# Reshaping a minibinder against a Corynebacterium DUF1990 protein

The binder covers an exposed strand of the target, a neighboring helix and the loops nearby. The target is a DUF1990 domain-containing protein from Corynebacterium, and the 91-residue minibinder meets it mainly through its own first strand and third helix. Nothing was tested at the bench: all structures and binding effects are model predictions.

Target: MINYPPHLKLTTLDLAKGSRSHLVSPWRVLDESRVLGHGRQTFARASEKLLCWQVHEEAGMKVTAHEGWVELKCGPTTNECDILLIDAQPAHTIMVYGTRARHLASGEEAFIISIDSHDTVTGRCVAFSQPNHWITTLGAPAARWAQRRITQRYLAAMARQ

Starting binder: MNKEDLEELARALKRGDKKKTRKLFKKIRKKDKLSATHLLAVVAGYLAMIIGAAFKIYFDDNNIKIEPSGSSSKNLSFIKRLFSELLLEDN

Backbone model:
Amino acid sequence: MINYPPHLKLTTLDLAKGSRSHLVSPWRVLDESRVLGHGRQTFARASEKLLCWQVHEEAGMKVTAHEGWVELKCGPTTNECDILLIDAQPAHTIMVYGTRARHLASGEEAFIISIDSHDTVTGRCVAFSQPNHWITTLGAPAARWAQRRITQRYLAAMARQ
Amino acid sequence: MNKEDLEELARALKRGDKKKTRKLFKKIRKKDKLSATHLLAVVAGYLAMIIGAAFKIYFDDNNIKIEPSGSSSKNLSFIKRLFSELLLEDN
């Protein structure tokens, strides 16, 4: 089960559409994008890397896939996440997961690969998160820095051939 | 994961070859130790790219809901039924 309120499920997709007002403190939002290249082959490569968890592996994670959920190990941390949505379309690929079980944080993350009418391929990560524990509340600036760094690694992995 | 096998699986699905589709699905799962959920996600991506199909796969605690759409609804109905059967076999 996700460890945050069920009514917030898929709120990352609302944020991606530009809906802004539904999250309040202590929820923090991250929305980062990168042009990955051009053309259908670029779109296909990035989408495959995302769906096969290669984006996460190249970002430095050890991924263990289970039925309907995933374990993501990065350094000393282990995050267990429920898969919420796979949206596979000719012009976009979206994967959304949310934290499950008792972690030091709660959050949801959407990974979006899209191709527009000019054949520009864009990778995007949209997330909301909050600390679940007094220890992570005290370390929140470091945790935000780490999340931004990991997100930049995801985007770089999406772009890398 | 073997891209050649995934592409052959997607081609078998596109032409409606039920027998070859089942054979390839089981081969890939066994060889790559993938959960049926994660193989379904990868195949949905390939189908979207190859035949222009559109899949939304929602995961609920108790259910997986697959909403296929796109230009080839006949193949999508077969694909939806096949994936549901394979997920039930694992659970």

Each round makes swaps in the template, the best binder so far.

## Round 1: K3F and Y46V

Binder K3 forms a salt bridge with target E48, and binder Y46 hydrogen-bonds to the same glutamate. These swaps in the binding region are predicted to disfavor binding, so the template stays. No reliable complex emerges, perhaps because neither hydrophobic replacement can satisfy the carboxylate.

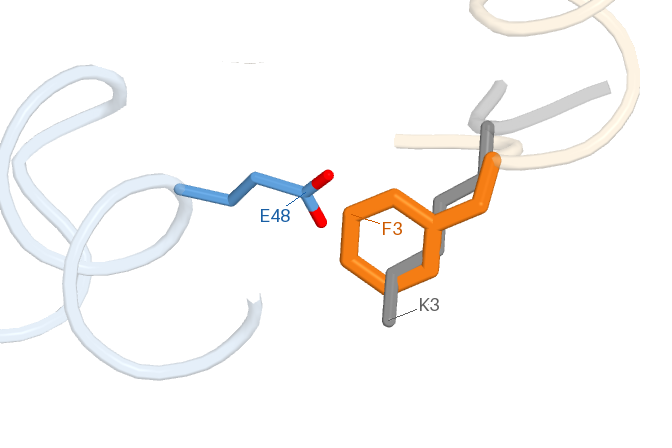
K3F beside target E48, with the old side chain gray, the new one orange and the target blue. Here and below, any dashes link polar atoms that lie close in one sampled model; the description keeps to bonds found in a majority of the models.

## Round 2: A36N and M49Q

On the binder's third helix, A36 makes a backbone hydrogen bond to target E67, and M49 rests against target A44. Predicted affinity improves, and this becomes the template. N36 and Q49 keep those contacts, while binder R29 loses its salt bridge to E67. The contacts do not explain the gain.

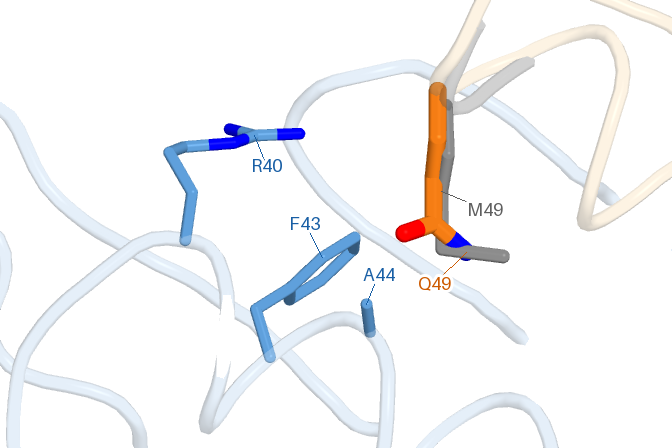
M49Q with target R40, F43 and A44.

## Round 3: Y46L and A54L

Binder Y46 now only grazes target E48, while A54, on the binder's strand, sits against target Q89. The expected effect on affinity is strongly detrimental, and both are dropped. The binder cannot be placed with confidence. Leucine may crowd Q89 at position 54, and it offers E48 no hydroxyl at 46.

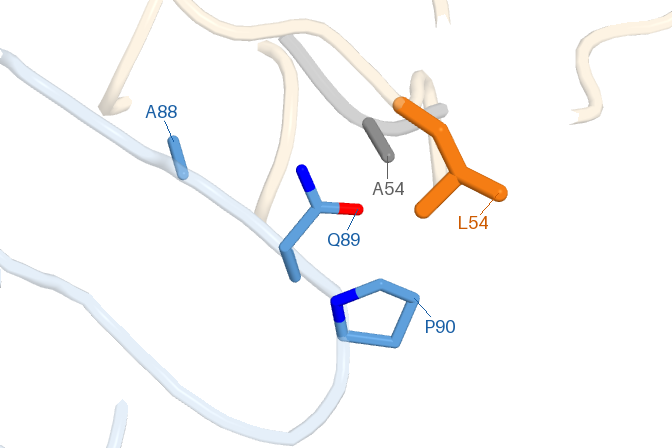
A54L with target A88, Q89 and P90.

## Round 4: S35N and A41D

Binder loop residue S35 touches target H66 and hydrogen-bonds to its backbone; helix residue A41 lies against target I86. The pair is predicted to disfavor binding heavily and is discarded. The docking becomes uncertain, plausibly because aspartate brings charge into a hydrophobic patch, though S35N may contribute.

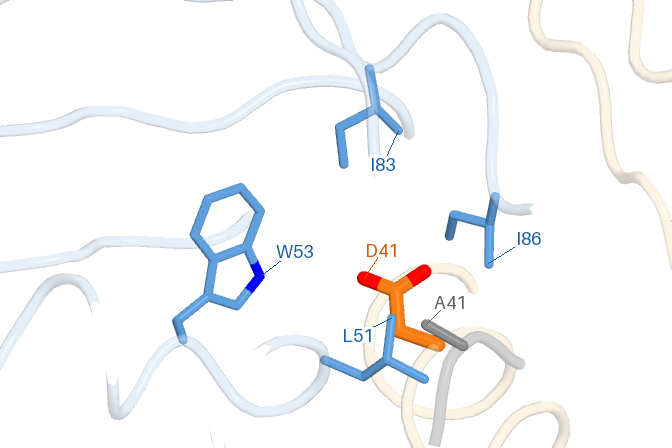
A41D with target L51, W53, I83 and I86.

## Round 5: I57V and F59E

Binder I57 and F59 pair backbone to backbone with target I86 and L84, and the F59 ring contacts target I83, L84 and I86. Modelled affinity falls sharply, leaving the template unchanged. No dependable binding mode remains. Burying glutamate among hydrophobic side chains seems costlier than trimming isoleucine, but the swaps are not separated.

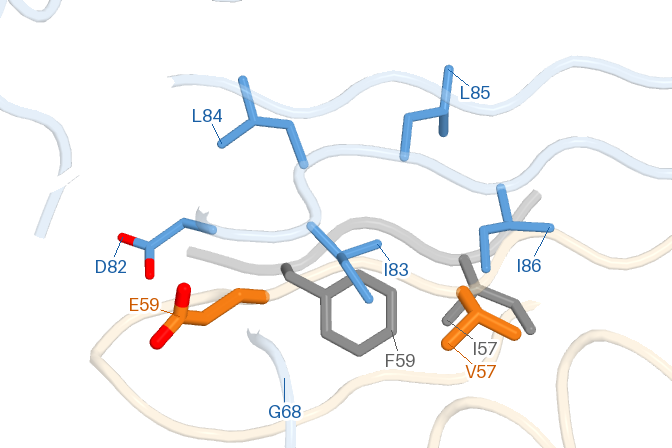
I57V and F59E with target G68 and the D82–I86 stretch.

## Round 6: A41R and A53R

Binder A41 faces target I86, and binder loop residue A53 brushes target A88, Q89 and P90. The predicted effect is severely detrimental, so neither is kept. The complex is poorly defined. Together with round 4, this suggests that position 41 has little room for a larger, charged group of either sign.

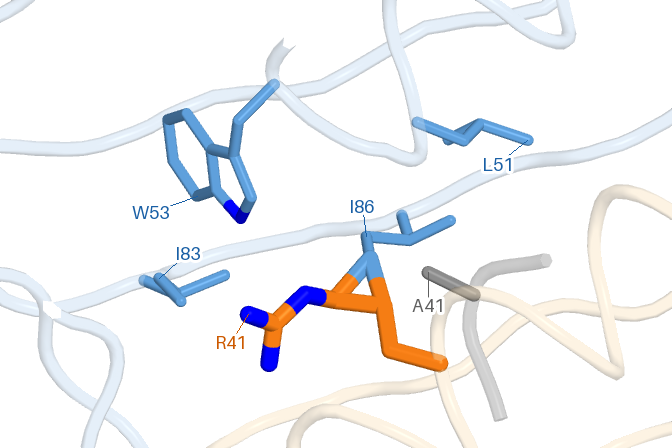
A41R with target L51, W53, I83 and I86.

## Round 7: I57A and D61P

Binder I57 hydrogen-bonds through its backbone to target I86; D61, just past the strand, lightly touches target M1. These swaps are predicted to work strongly against binding, and the template stands. No trustworthy arrangement is found. Alanine favors strands less than isoleucine does, and proline restricts the backbone, so either could disturb the pairing.

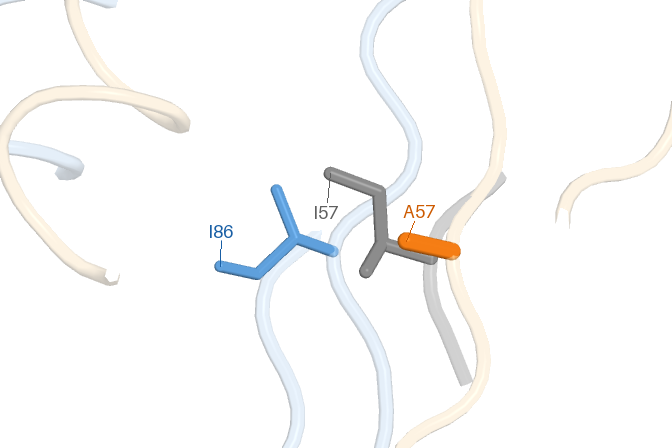
I57A beside target I86.

## Round 8: H38E and A41G

In the template's third helix, H38 leans on target C52 and A41 on target I86. Computed affinity rises, and both swaps are carried forward.

E38 settles against target W53 and A65, while G41 only skims L51 and I86. Binder N36 and Q49 gain contact with target E67 and F43, respectively; binder S35 lets go of target H66, and binder V42 of target C52. Removing a methyl group may let the helix reseat, though neither swap can be credited alone.

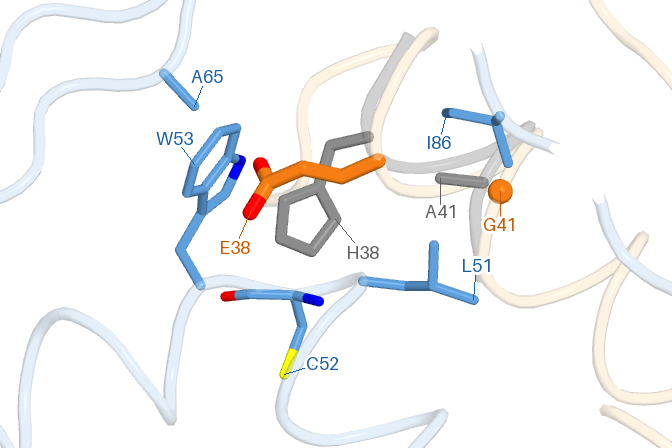
H38E and A41G with target L51, C52, W53, A65 and I86.

## Round 9: G16K and A44V

Binder G16 is a loop residue with no lasting target contact, and binder A44 grazes target A88. The expected effect on affinity is detrimental, and the pair is set aside. V44 now presses on A88, but binder A54 loses target Q89, and K16 finds no steady partner. The added bulk may nudge the strand away, or the loop may need glycine's flexibility.

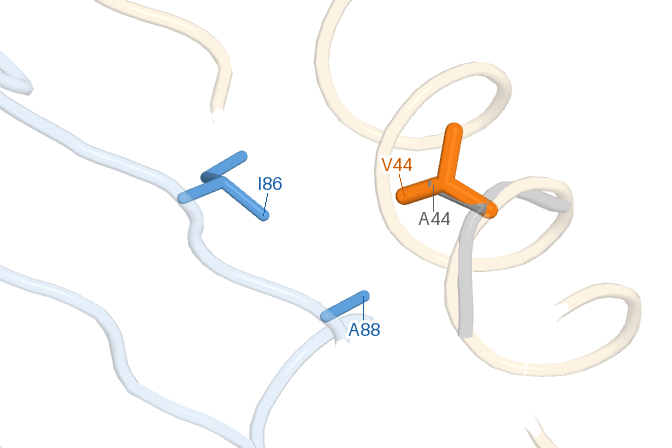
A44V with target I86 and A88.

## Round 10: T37I and G52P

Binder T37 makes a backbone hydrogen bond to target E67 and also bonds to the backbone of target G68. Binder G52 brushes target P90. The swaps are predicted to disfavor binding greatly and are not retained. The binder's position becomes unclear. Isoleucine lacks threonine's hydroxyl, and proline may strain the loop leading into the strand.

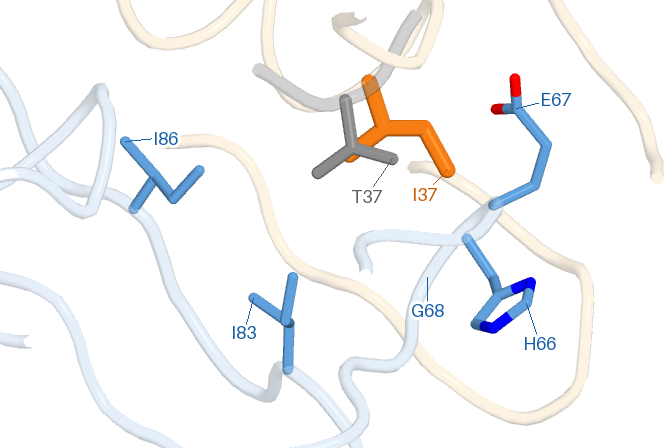
T37I with target H66, E67, G68, I83 and I86.

## Round 11: R15N and F55V

R15, on the binder's first helix, has no steady target contact; binder F55 pairs through its backbone with target A88. Predicted affinity improves, giving a new template.

V55 keeps the pairing, and N15 remains unengaged. Binder Y46 regains its hydrogen bond to target E48, and binder F59 reaches target G68. Meanwhile, binder T37 loses its backbone bond to target E67, and binder Y58 leaves target L10. Compact, strand-favoring valine may fit better here, although R15N could also matter.

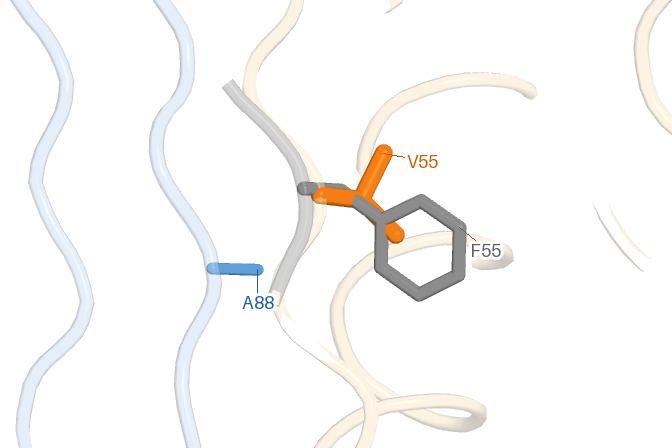
F55V beside target A88.

## Round 12: I57Y and F59W

Binder I57 and F59 hold the strand pairing with target I86 and L84, with F59 nestled against target G68, I83, L84 and I86. The modelled effect is strongly detrimental, so the template stays. No convincing complex forms. The larger rings probably overfill a site that suits the existing side chains.

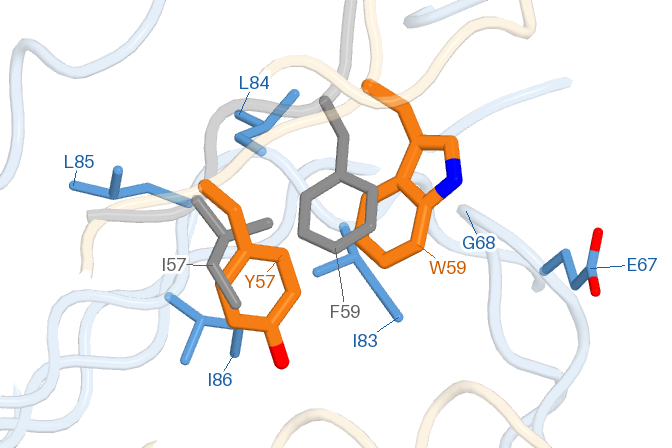
I57Y and F59W with target E67, G68 and I83–I86.

## Round 13: T37I and Q49D

Binder T37 hydrogen-bonds to the backbone of target G68, and binder Q49 lightly touches target A44. This pair is predicted to weaken binding greatly and is dropped. The placement is unreliable. T37I has now accompanied a large loss with different partners, which points to its missing hydroxyl without clearing Q49D.

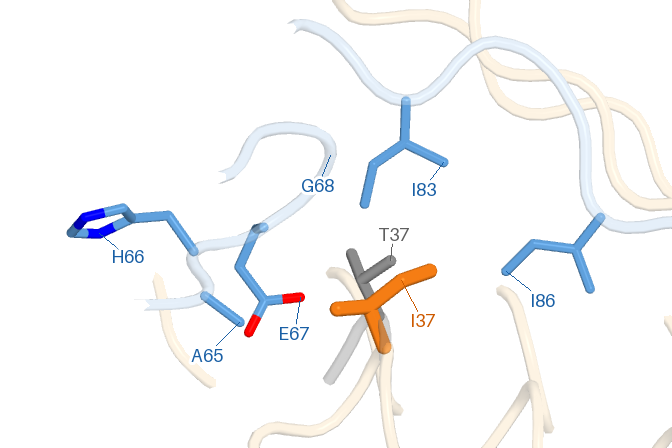
T37I with target A65–G68, I83 and I86.

## Round 14: E38Q and V55I

Binder E38 rests on target W53 and A65, and binder V55 pairs with the backbone of target A88. Expected affinity is reduced, and the template is unchanged. Both replacements keep those contacts, while binder T37 recovers its backbone bond to target E67 and binder Y58 returns to target L10. These contacts leave the decline unexplained.

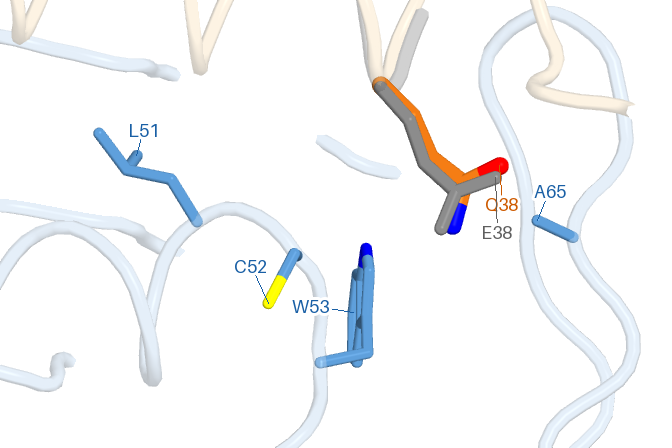
E38Q with target L51, C52, W53 and A65.

## Round 15: E38R and I57L

Binder E38 lies against target W53 and A65, and binder I57 bonds to the backbone of target I86. The predicted effect on affinity is detrimental, so neither swap survives.

R38 trades its packing for a hydrogen bond to the backbone of target C52, which binder V42 also touches again. L57 keeps the pairing and adds packing against I86. Both this round and the previous one remove the negative charge at 38, hinting that it helps, but each also alters the strand.

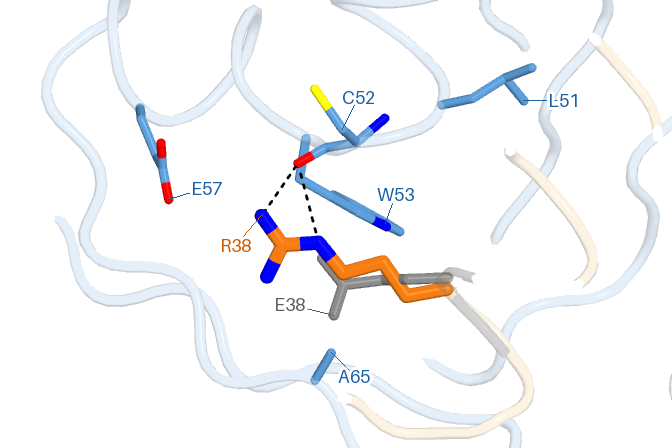
E38R with target L51, C52, W53, E57 and A65.

## Round 16: R22L and K33R

Neither R22, in the binder's second helix, nor K33, in the following loop, has a lasting target contact. The swaps are predicted to favor binding and are kept. The new residues also lack steady contacts, though binder V42 regains target C52. Any benefit is probably indirect, perhaps through the binder's own fold.

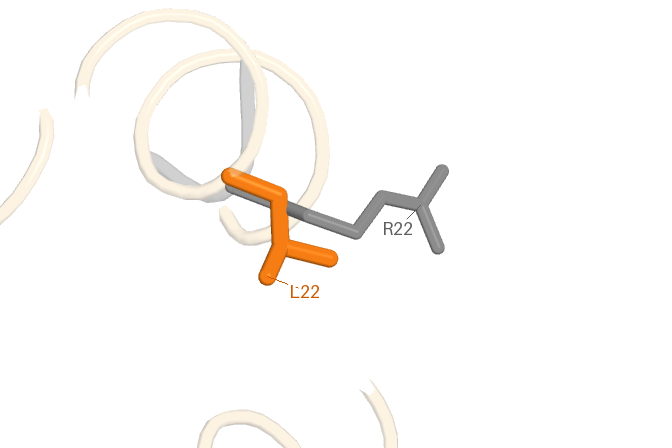
R22L, with no target residue near enough to be drawn.

## What this target wants from a binder

The round 16 design is the best overall, with a confidently modelled interface and predicted binding far better than the start. It carries R15N, R22L, K33R, A36N, H38E, A41G, M49Q and F55V.

Final binder: MNKEDLEELARALKNGDKKKTLKLFKKIRKKDRLSNTELLGVVAGYLAQIIGAAVKIYFDDNNIKIEPSGSSSKNLSFIKRLFSELLLEDN

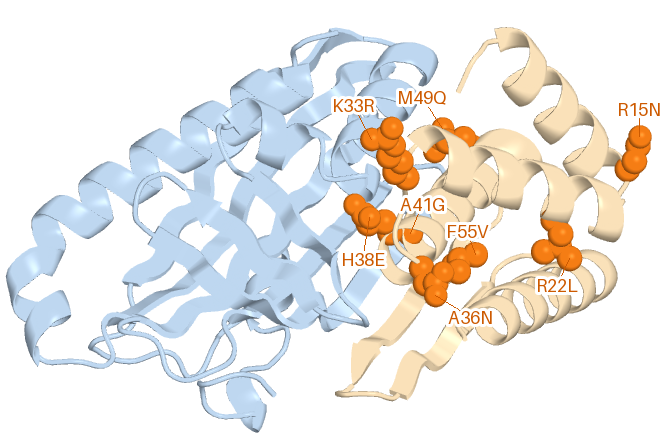
The final complex, with the target pale blue, the binder pale orange and changed side chains as orange spheres.

The predictions favor a binder strand whose V55, I57 and F59 pair with the backbones of target A88, I86 and L84. Valine suits position 55, isoleucine 57, and phenylalanine the hydrophobic patch at 59. Alongside, binder A54, K56 and Y58 contact target Q89, D87 and L85, and binder D60 forms a salt bridge with target K9.

On the binder's helix, they favor threonine at 37 for hydrogen bonds to the backbones of target H66 and G68, glutamate at 38 against W53 and A65, and a tiny residue at 41. Hydrophobic V42 meets target L51 and C52, and small A48 fits against A88 and Q89. Polar Y46 and Q49 hydrogen-bond to target E48 and R40, respectively.

They disfavor charge at binder positions 41 and 59, extra bulk along the strand, prolines flanking it, and hydrophobic replacements at 37 and 46. Because every swap came with a partner, these preferences remain inferences.